Nanobody replacements against a Paenibacillus carrier domain-containing protein

The target is a carrier domain-containing protein from Paenibacillus: MTILERIRINLEENGIEISEDGSLVNVDSMSFISSIVCIEQEFEIEFPDGYLLIEEMSNIESLNYIVTQIISDQFCD

The starting nanobody, numbered sequentially along the chain, is: QVQLQESGGGVVGPGGSLRLACAFSGRTSDIKSIAWFRQTPGEERDFVAAIRMRDGTASYGDFVEGRFTITRDNAKNTVNLQMNFLKPEDTADYYCAALVIDSGGRRHNYWGQGTQVTVSS

A model of the two together, with the target as the first chain:
């Protein structure tokens, strides 16, 4: 299962809808924060404080890119 | 100290298969994850796949498109990358890397020397 597919499942399980262009729909602060916590647990990562802004992470493609970079960065000094 | 050694690279035709192995040794009890990266000359390394050692959970880069499988072989102390339906674009040096968290919580990274995969068109 790809990182994107796992992210999609987490978002949908937290009640977030994803439009055809990848935009997150019907997002409130509680559903977003719950989704972020679940993604952090799923991938065993920590989002840097600067990535917790709803607007910057309002698209599944952007979120996938960020998660992939965090995972990759774990292996780099 | 953790040491990593890749093997299994080679030359195949398009649509072919290869199985890479990453043998790990040393203080292996602290390894949290092992990952594969690839690099073509003049480009940055691309994330291919990672496996979490605790429970075997796998993560894949988007370009993998279901063609590669990362697995752990506990008996051999290896992490393997099964690569199917290979394309010329998969031609690269493939590296394994280990993420180690020591008993004090400090992060350490170890890298193998790489193994070349060439997919001839």
């Amino acid at each position: 299962m790809t990182i994107l597919e796992r992210i999609r499942i987490n978002l949908e399980e937290n009640g977030i809808e994803i439009s055809e262009d990848g935009s997150l729909v019907n997002v409130d602060s509680m559903s977003f924060i719950s989704s972020i916590v679940c993604i952090e647990q799923e991938f065993e990562i920590e989002f840097p404080d600067g990535y917790l802004l709803i607007e910057e992470m309002s698209n599944i493609e952007s979120l996938n890119y960020i998660v992939t970079q965090i995972i990759s960065d774990q292996f780099c000094d | 100290q953790v040491q990593l050694q890749e093997s299994g690279g080679g030359v195949v035709g398009p649509g072919g298969s290869l199985r890479l192995a990453c043998a790990f040794s040393g203080r292996t009890s602290d390894i949290k994850s092992i990952a594969w990266f690839r690099q073509t000359p003049g480009e940055e390394r691309d994330f291919v796949a990672a496996i979490r050692m605790r429970d075997g959970t796998a993560s894949y880069g988007d370009f993998v498109e279901g063609r590669f499988t990362i697995t752990r072989d506990n008996a051999k102390n290896t992490v393997n990358l099964q690569m199917n339906f290979l394309k010329p674009e998969d031609t690269a040096d493939y590296y394994c890397a280990a993420l180690v968290i020591d008993s004090g919580g400090r992060r350490h990274n170890y890298w193998g020397q790489g193994t070349q995969v060439t997919v001839s068109s």

Every structure and binding effect here is computed rather than measured, so however plausible, each remains a prediction.

1. The first design puts glutamine in place of Thr57, a CDR2 residue that grazes the target's Arg6. The replacement is predicted to be neutral, and the starting nanobody remains the incumbent. Gln57 lies more fully against Arg6, but the binder's Ser59 loses its hydrogen bond to that arginine, so the effects may cancel.

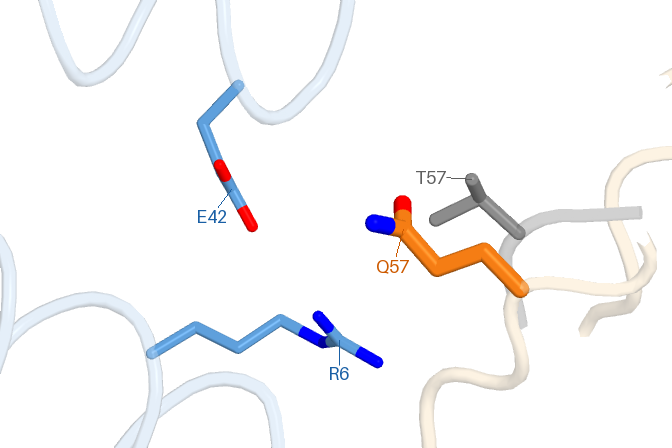
Glutamine (orange) in place of Thr57 (gray), with the target's Arg6 and Glu42 in blue. Only one of the repeated predictions is pictured each time, with dashes for its possible hydrogen bonds; the text counts only contacts that most of the models share.

2. Next is glycine in place of Ser59, the CDR2 residue that hydrogen bonds to the target's Arg6. This design is superior by the score and becomes the incumbent. Gly59 only brushes the target's Ile3, while the binder's framework contacts rearrange: Phe37 moves from the target's Ser72 to Cys76, and Phe47 from Ile71 to Ser72. Removing the side chain may let the surfaces settle together more comfortably, outweighing the lost bond.

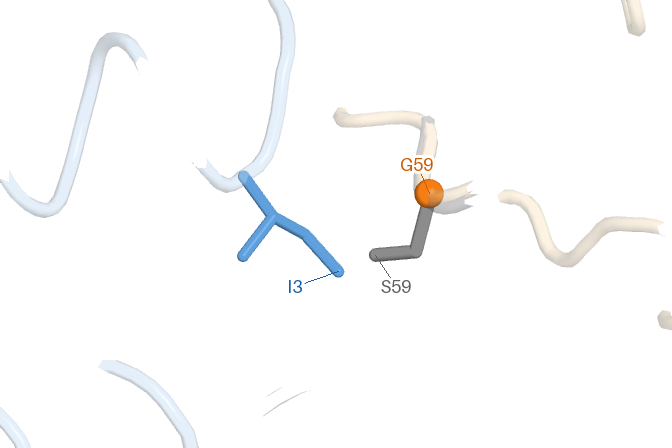
Glycine in place of Ser59 near the target's Ile3, with the old binder overlaid on the new pose.

3. In CDR1, alanine goes in place of Ser33, which rests against the target's Phe75. The result is a large predicted gain, and Ala33 is carried forward. Alanine makes only slight contact with Phe75, but the binder's Trp111 now meets that ring and its Thr57 shifts from the target's Arg6 to Thr2. Taking a hydroxyl out of nonpolar surroundings plausibly helps, though the contacts hardly explain so large an effect.

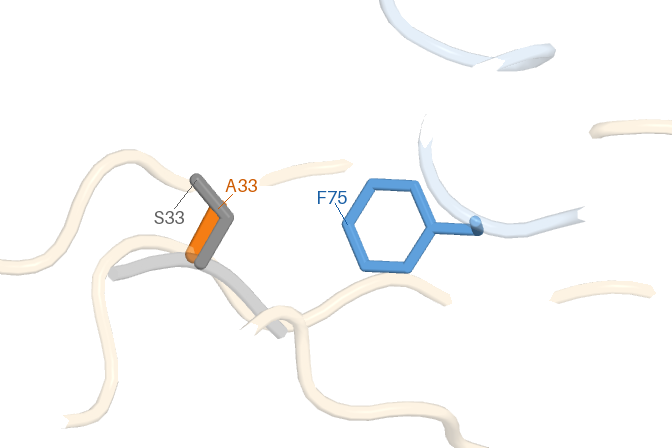
Alanine in place of Ser33, beside the target's Phe75.

4. This design has proline in place of Gly59, which lightly touches the target's Ile3. The calculation strongly disfavors it, so glycine stays. Pro59 presses against the target's Ile3 and Phe43, the pose shifts, and the binder's Phe37 and Phe47 lose their contacts with the target's Cys76 and Ser72. The rigid ring probably forces a poorer seating.

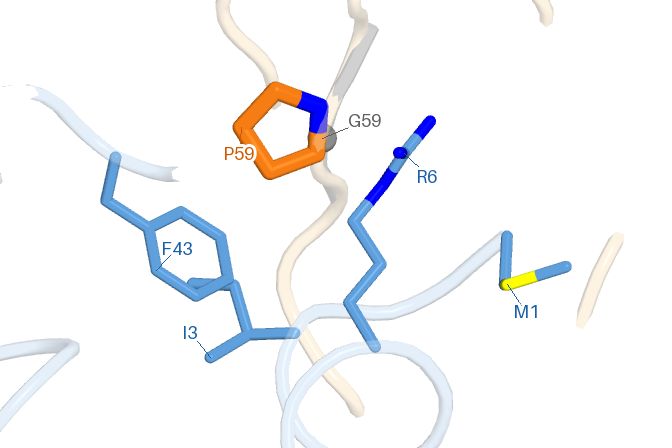
Proline in place of Gly59 among the target's Met1, Ile3, Arg6 and Phe43, with the old binder overlaid on the new pose.

5. Valine goes in place of Asn109, a CDR3 residue that lies against the target's Phe75 and hydrogen bonds to the backbone of Gln74 and Phe75. Predicted binding is essentially unchanged, and the incumbent stands. Val109 keeps the ring contact but cannot make those side-chain hydrogen bonds. A new salt bridge between the binder's Asp55 and the target's Arg6 may compensate.

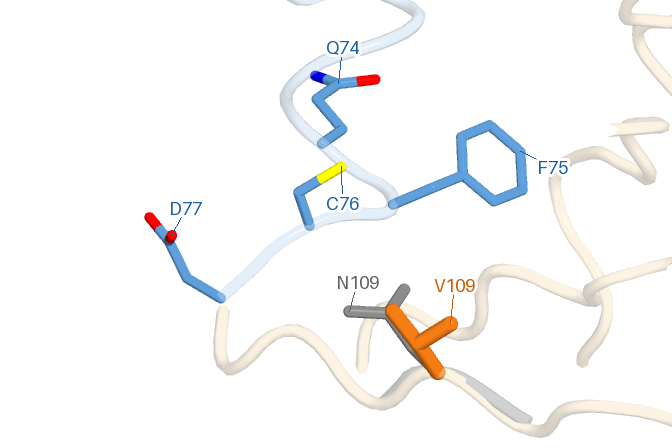
Valine in place of Asn109, with the target's Gln74, Phe75, Cys76 and Asp77.

6. Back in CDR2, serine takes the place of Arg54, which makes glancing contact with the target's Glu42. The calculation has no real preference, so arginine is retained. Ser54 has no consistent contact with the target, which suggests that the positive charge here contributes little.

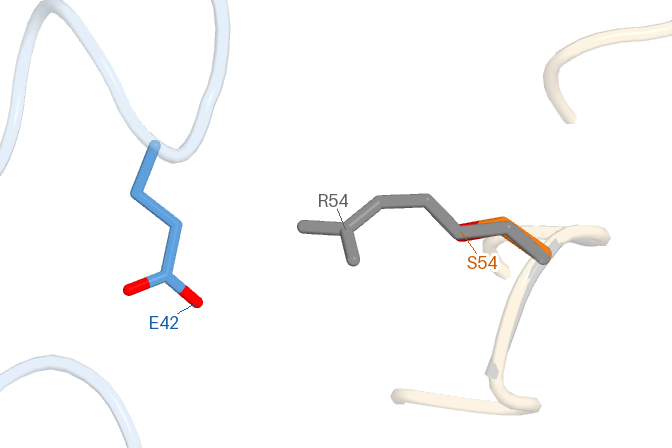
Serine in place of Arg54, near the target's Glu42.

7. Now comes methionine in place of Asn109, with its contact to the target's Phe75 and its bonds to the backbone there and at Gln74. This design is far inferior by the score and is dropped. No reliable pose emerges, so there are no new contacts to interpret. Since valine is tolerated, methionine's length is a likelier problem than the missing amide.

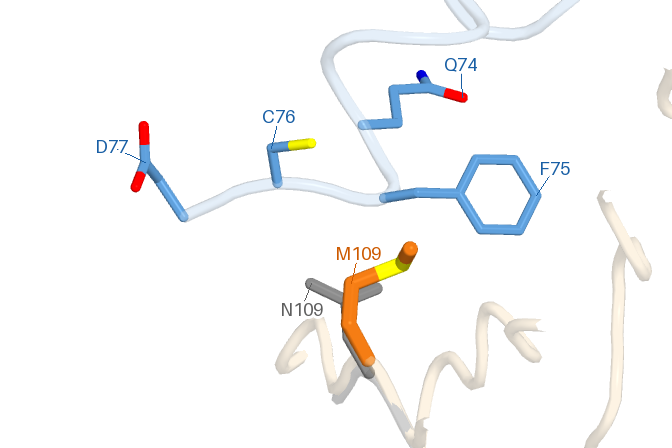
Methionine in place of Asn109, overlaid on the earlier pose with the target's Gln74 through Asp77.

8. The replacement here is isoleucine in place of Ala33, which just reaches the target's Phe75. It is predicted to diminish binding sharply, and alanine stays. Ile33 makes fuller contact with Phe75, but the binder's Phe37 loses the target's Cys76. A side chain that branches right next to the backbone may fit badly here, however hydrophobic it is.

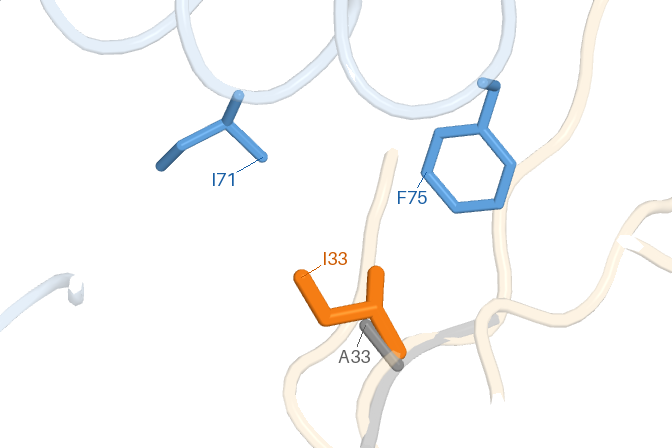
Isoleucine in place of Ala33, with the target's Ile71 and Phe75.

9. At the same position, tryptophan goes in place of Ala33 and its light touch on the target's Phe75. The calculation favors this design, making it the new incumbent. Trp33 spans the target's Ile3, Phe43, Ile71 and Phe75. Its flat indole seems to extend across a hydrophobic patch that alanine cannot reach, without isoleucine's bulk near the backbone.

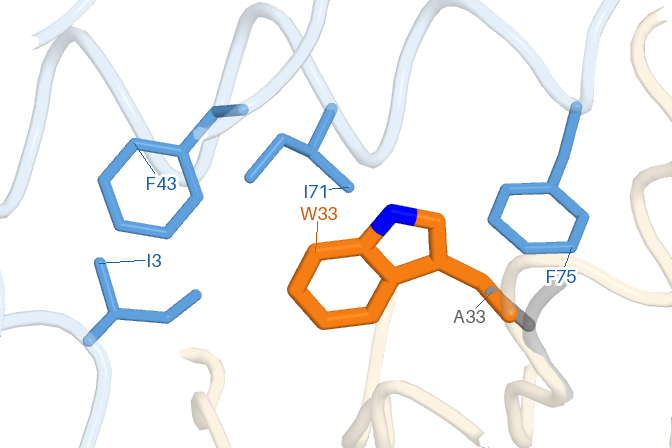
Tryptophan in place of Ala33, among the target's Ile3, Phe43, Ile71 and Phe75.

10. In CDR3, proline takes the place of Leu99, which lies against the target's Gln74 and Phe75. This gives a predicted loss, so leucine is kept. Pro99 retains only the Phe75 contact, and the binder's Asn109 loses its hydrogen bond to the Gln74 backbone. Proline likely has too little reach and may also distort the loop.

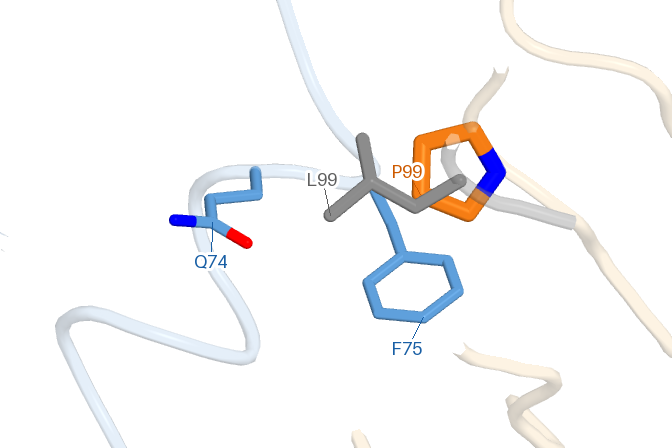
Proline in place of Leu99, beside the target's Gln74 and Phe75.

11. This design carries methionine in place of Gly59, still in faint contact with the target's Ile3. It is inferior by the score and is not carried forward. Met59 nestles against the target's Ile3, Thr68 and Ile71, but the binder's Trp33 loses the target's Ile3 and Phe43. The two large side chains appear to compete for the same patch.

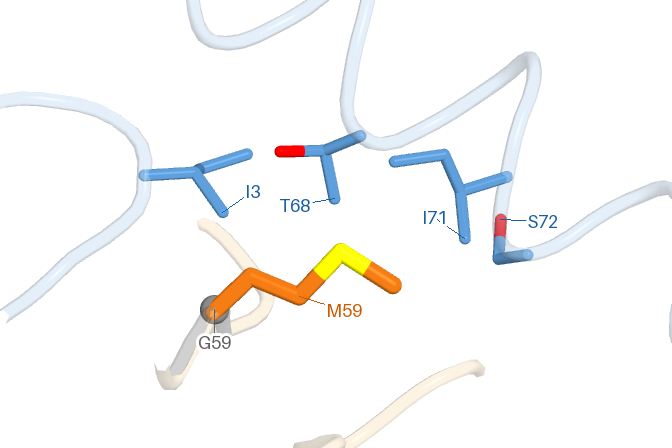
Methionine in place of Gly59, with the target's Ile3, Thr68, Ile71 and Ser72.

12. Phenylalanine goes in place of Ala58, a CDR2 residue whose backbone hydrogen bonds to the backbone of the target's Met1 and Ile3. The predicted effect is neutral, leaving the incumbent as it is. Phe58 preserves those bonds and adds contact with the target's Met1 and Thr2, while the binder's Thr57 loses Thr2. The backbone probably matters more here than the side chain.

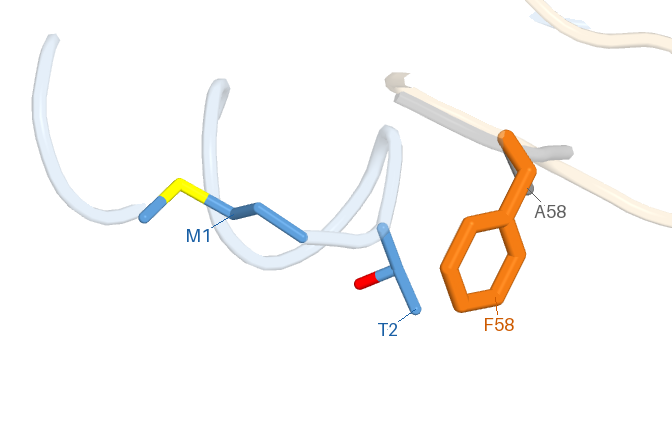
Phenylalanine in place of Ala58, next to the target's Met1 and Thr2.

13. Next is aspartate in place of Gly59, at the edge of the target's Ile3. The replacement is predicted to be severely deleterious, and glycine remains. The complex cannot be modelled with confidence, so any explanation is tentative. Aspartate would bring both bulk and a charge that is costly to bury near the target's Ile3 and Ile71.

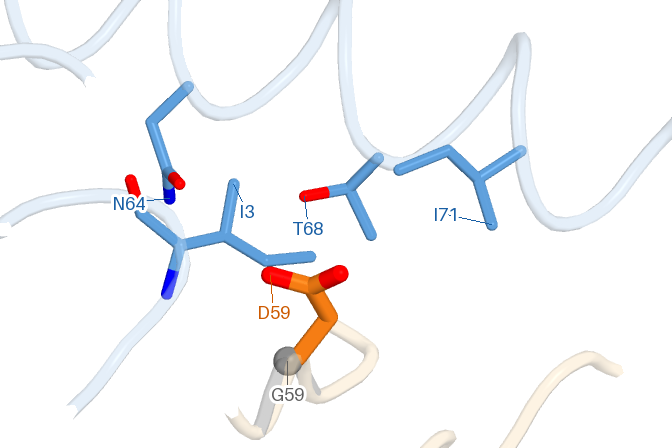
Aspartate in place of Gly59, overlaid on the earlier pose with the target's Ile3, Asn64, Thr68 and Ile71.

14. Here phenylalanine stands in place of Trp33, which covers the target's Ile3, Phe43, Ile71 and Phe75. The calculation disfavors it, so tryptophan stays. Phe33 keeps Ile71 and Phe75 but falls short of Ile3 and Phe43. Being aromatic is apparently insufficient without the indole's reach.

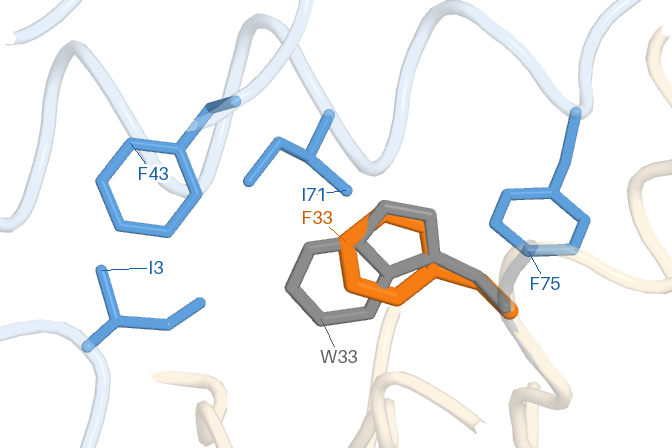
Phenylalanine in place of Trp33, with the target's Ile3, Phe43, Ile71 and Phe75.

15. Threonine goes in place of Ile101, a CDR3 residue that skims the target's Glu44. The design is level with the incumbent by the score and is not adopted. Thr101 finds no lasting partner on the target, and the original contact is probably too slight to be missed.

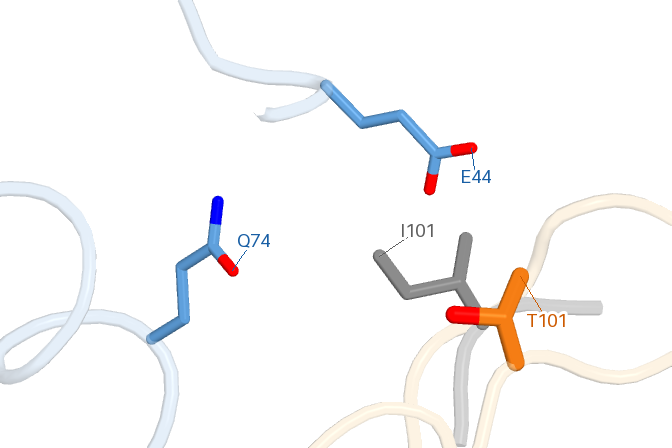
Threonine in place of Ile101, with the target's Glu44 and Gln74.

16. Another design puts valine in place of Ile101, again starting from that marginal contact with the target's Glu44. There is neither a predicted gain nor a loss, and isoleucine stays. Val101 also makes no persistent contact. With polar and nonpolar replacements behaving alike, this position looks peripheral.

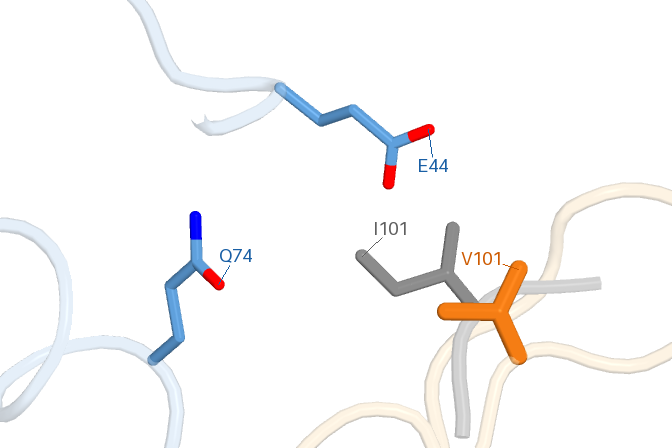
Valine in place of Ile101, with the target's Glu44 and Gln74.

17. In CDR1, methionine takes the place of Ile34, which has minimal contact with the target's Phe75. This is predicted to leave binding about the same, so the incumbent holds. Met34 is just as marginal a contact, probably because this side chain points into the nanobody's core.

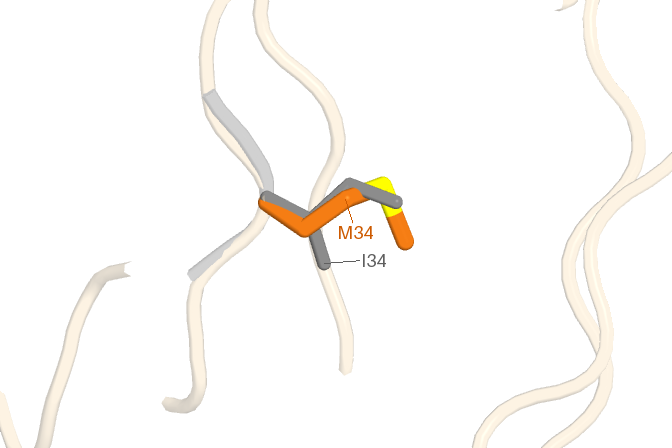
Methionine in place of Ile34, with no target residue close enough to be drawn.

18. Nearby, tyrosine goes in place of Lys32, which brushes the target's Glu44. The calculation is indifferent, and lysine is retained. Tyr32 hydrogen bonds to the backbone of the target's Glu42 and lies against Phe43 and Glu44, while the binder's Phe37 gains the target's Ser72. The contacts do not explain why these additions bring no predicted benefit.

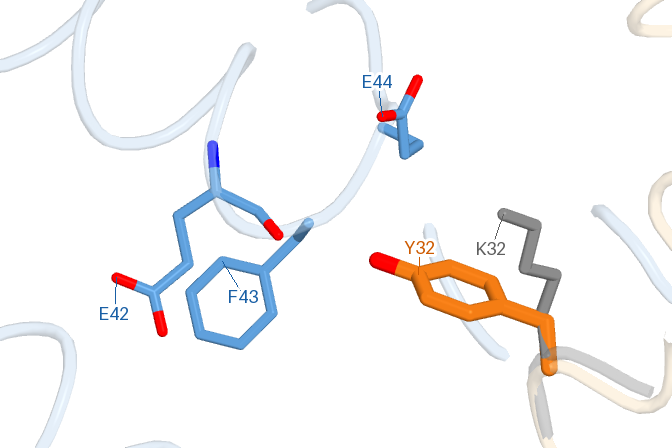
Tyrosine in place of Lys32, with the target's Glu42, Phe43 and Glu44.

19. This design has valine in place of Ala35, a CDR1 residue set against the target's Phe75. It is predicted to diminish binding and is set aside. Val35 still meets Phe75, but the binder's Trp33 loses its contact with that ring and Asn109 trades its bond to the Phe75 backbone for one to Cys76. The extra methyl groups likely crowd Phe75 out of position.

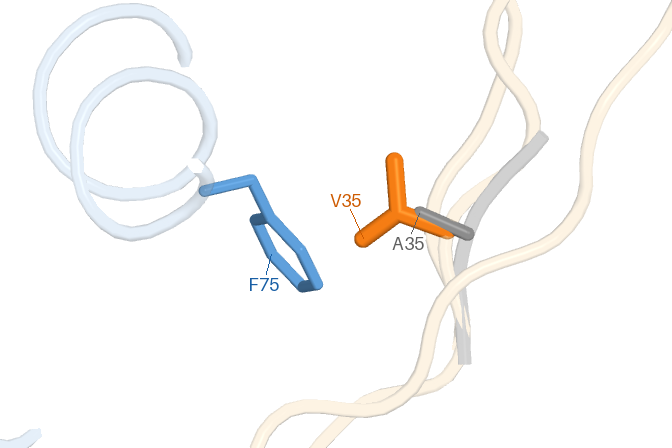
Valine in place of Ala35, beside the target's Phe75.

The best design overall is design 9, far superior to the start by the score and with a confidently predicted interface. It has tryptophan in place of Ser33 and glycine in place of Ser59: QVQLQESGGGVVGPGGSLRLACAFSGRTSDIKWIAWFRQTPGEERDFVAAIRMRDGTAGYGDFVEGRFTITRDNAKNTVNLQMNFLKPEDTADYYCAALVIDSGGRRHNYWGQGTQVTVSS

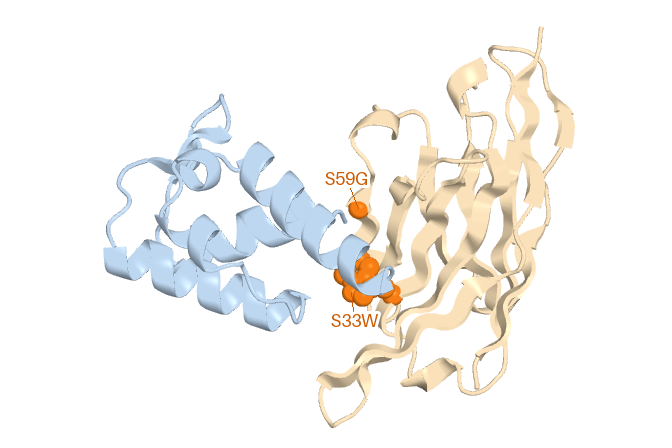
The final complex, with the target in pale blue, the binder in pale orange and the side chains that differ from the start as orange spheres.

The predictions favor a binder that encloses the target's Phe75, here with Trp33, Ala35, Phe37, Ala97, Leu99, Asn109 and Trp111. Among the residues tried, position 33 does best with tryptophan, which also reaches the target's Ile3, Phe43 and Ile71. Position 35 prefers small alanine, 99 prefers leucine's reach, and 109 accepts compact asparagine or valine.

In CDR2, the predictions favor glycine at 59, beside the backbone hydrogen bonds from Ala58 to the target's Met1 and Ile3. The binder's Phe47 against the target's Thr68 and Ser72, and its salt bridges from Arg52 to Glu42 and Arg107 to Asp77, also support the modelled interface, though none is tested by replacement. Binder positions 32, 34, 54, 57, 58 and 101 tolerate the side chains tried, without predicted gain.

The calculations argue against branching near the backbone at 33 or 35, a smaller ring at 33, proline at 99, a long side chain at 109, and bulk, rigidity or negative charge at 59. Added contacts are not enough in themselves, particularly when they disturb the fit around the target's Phe75 and Ile3.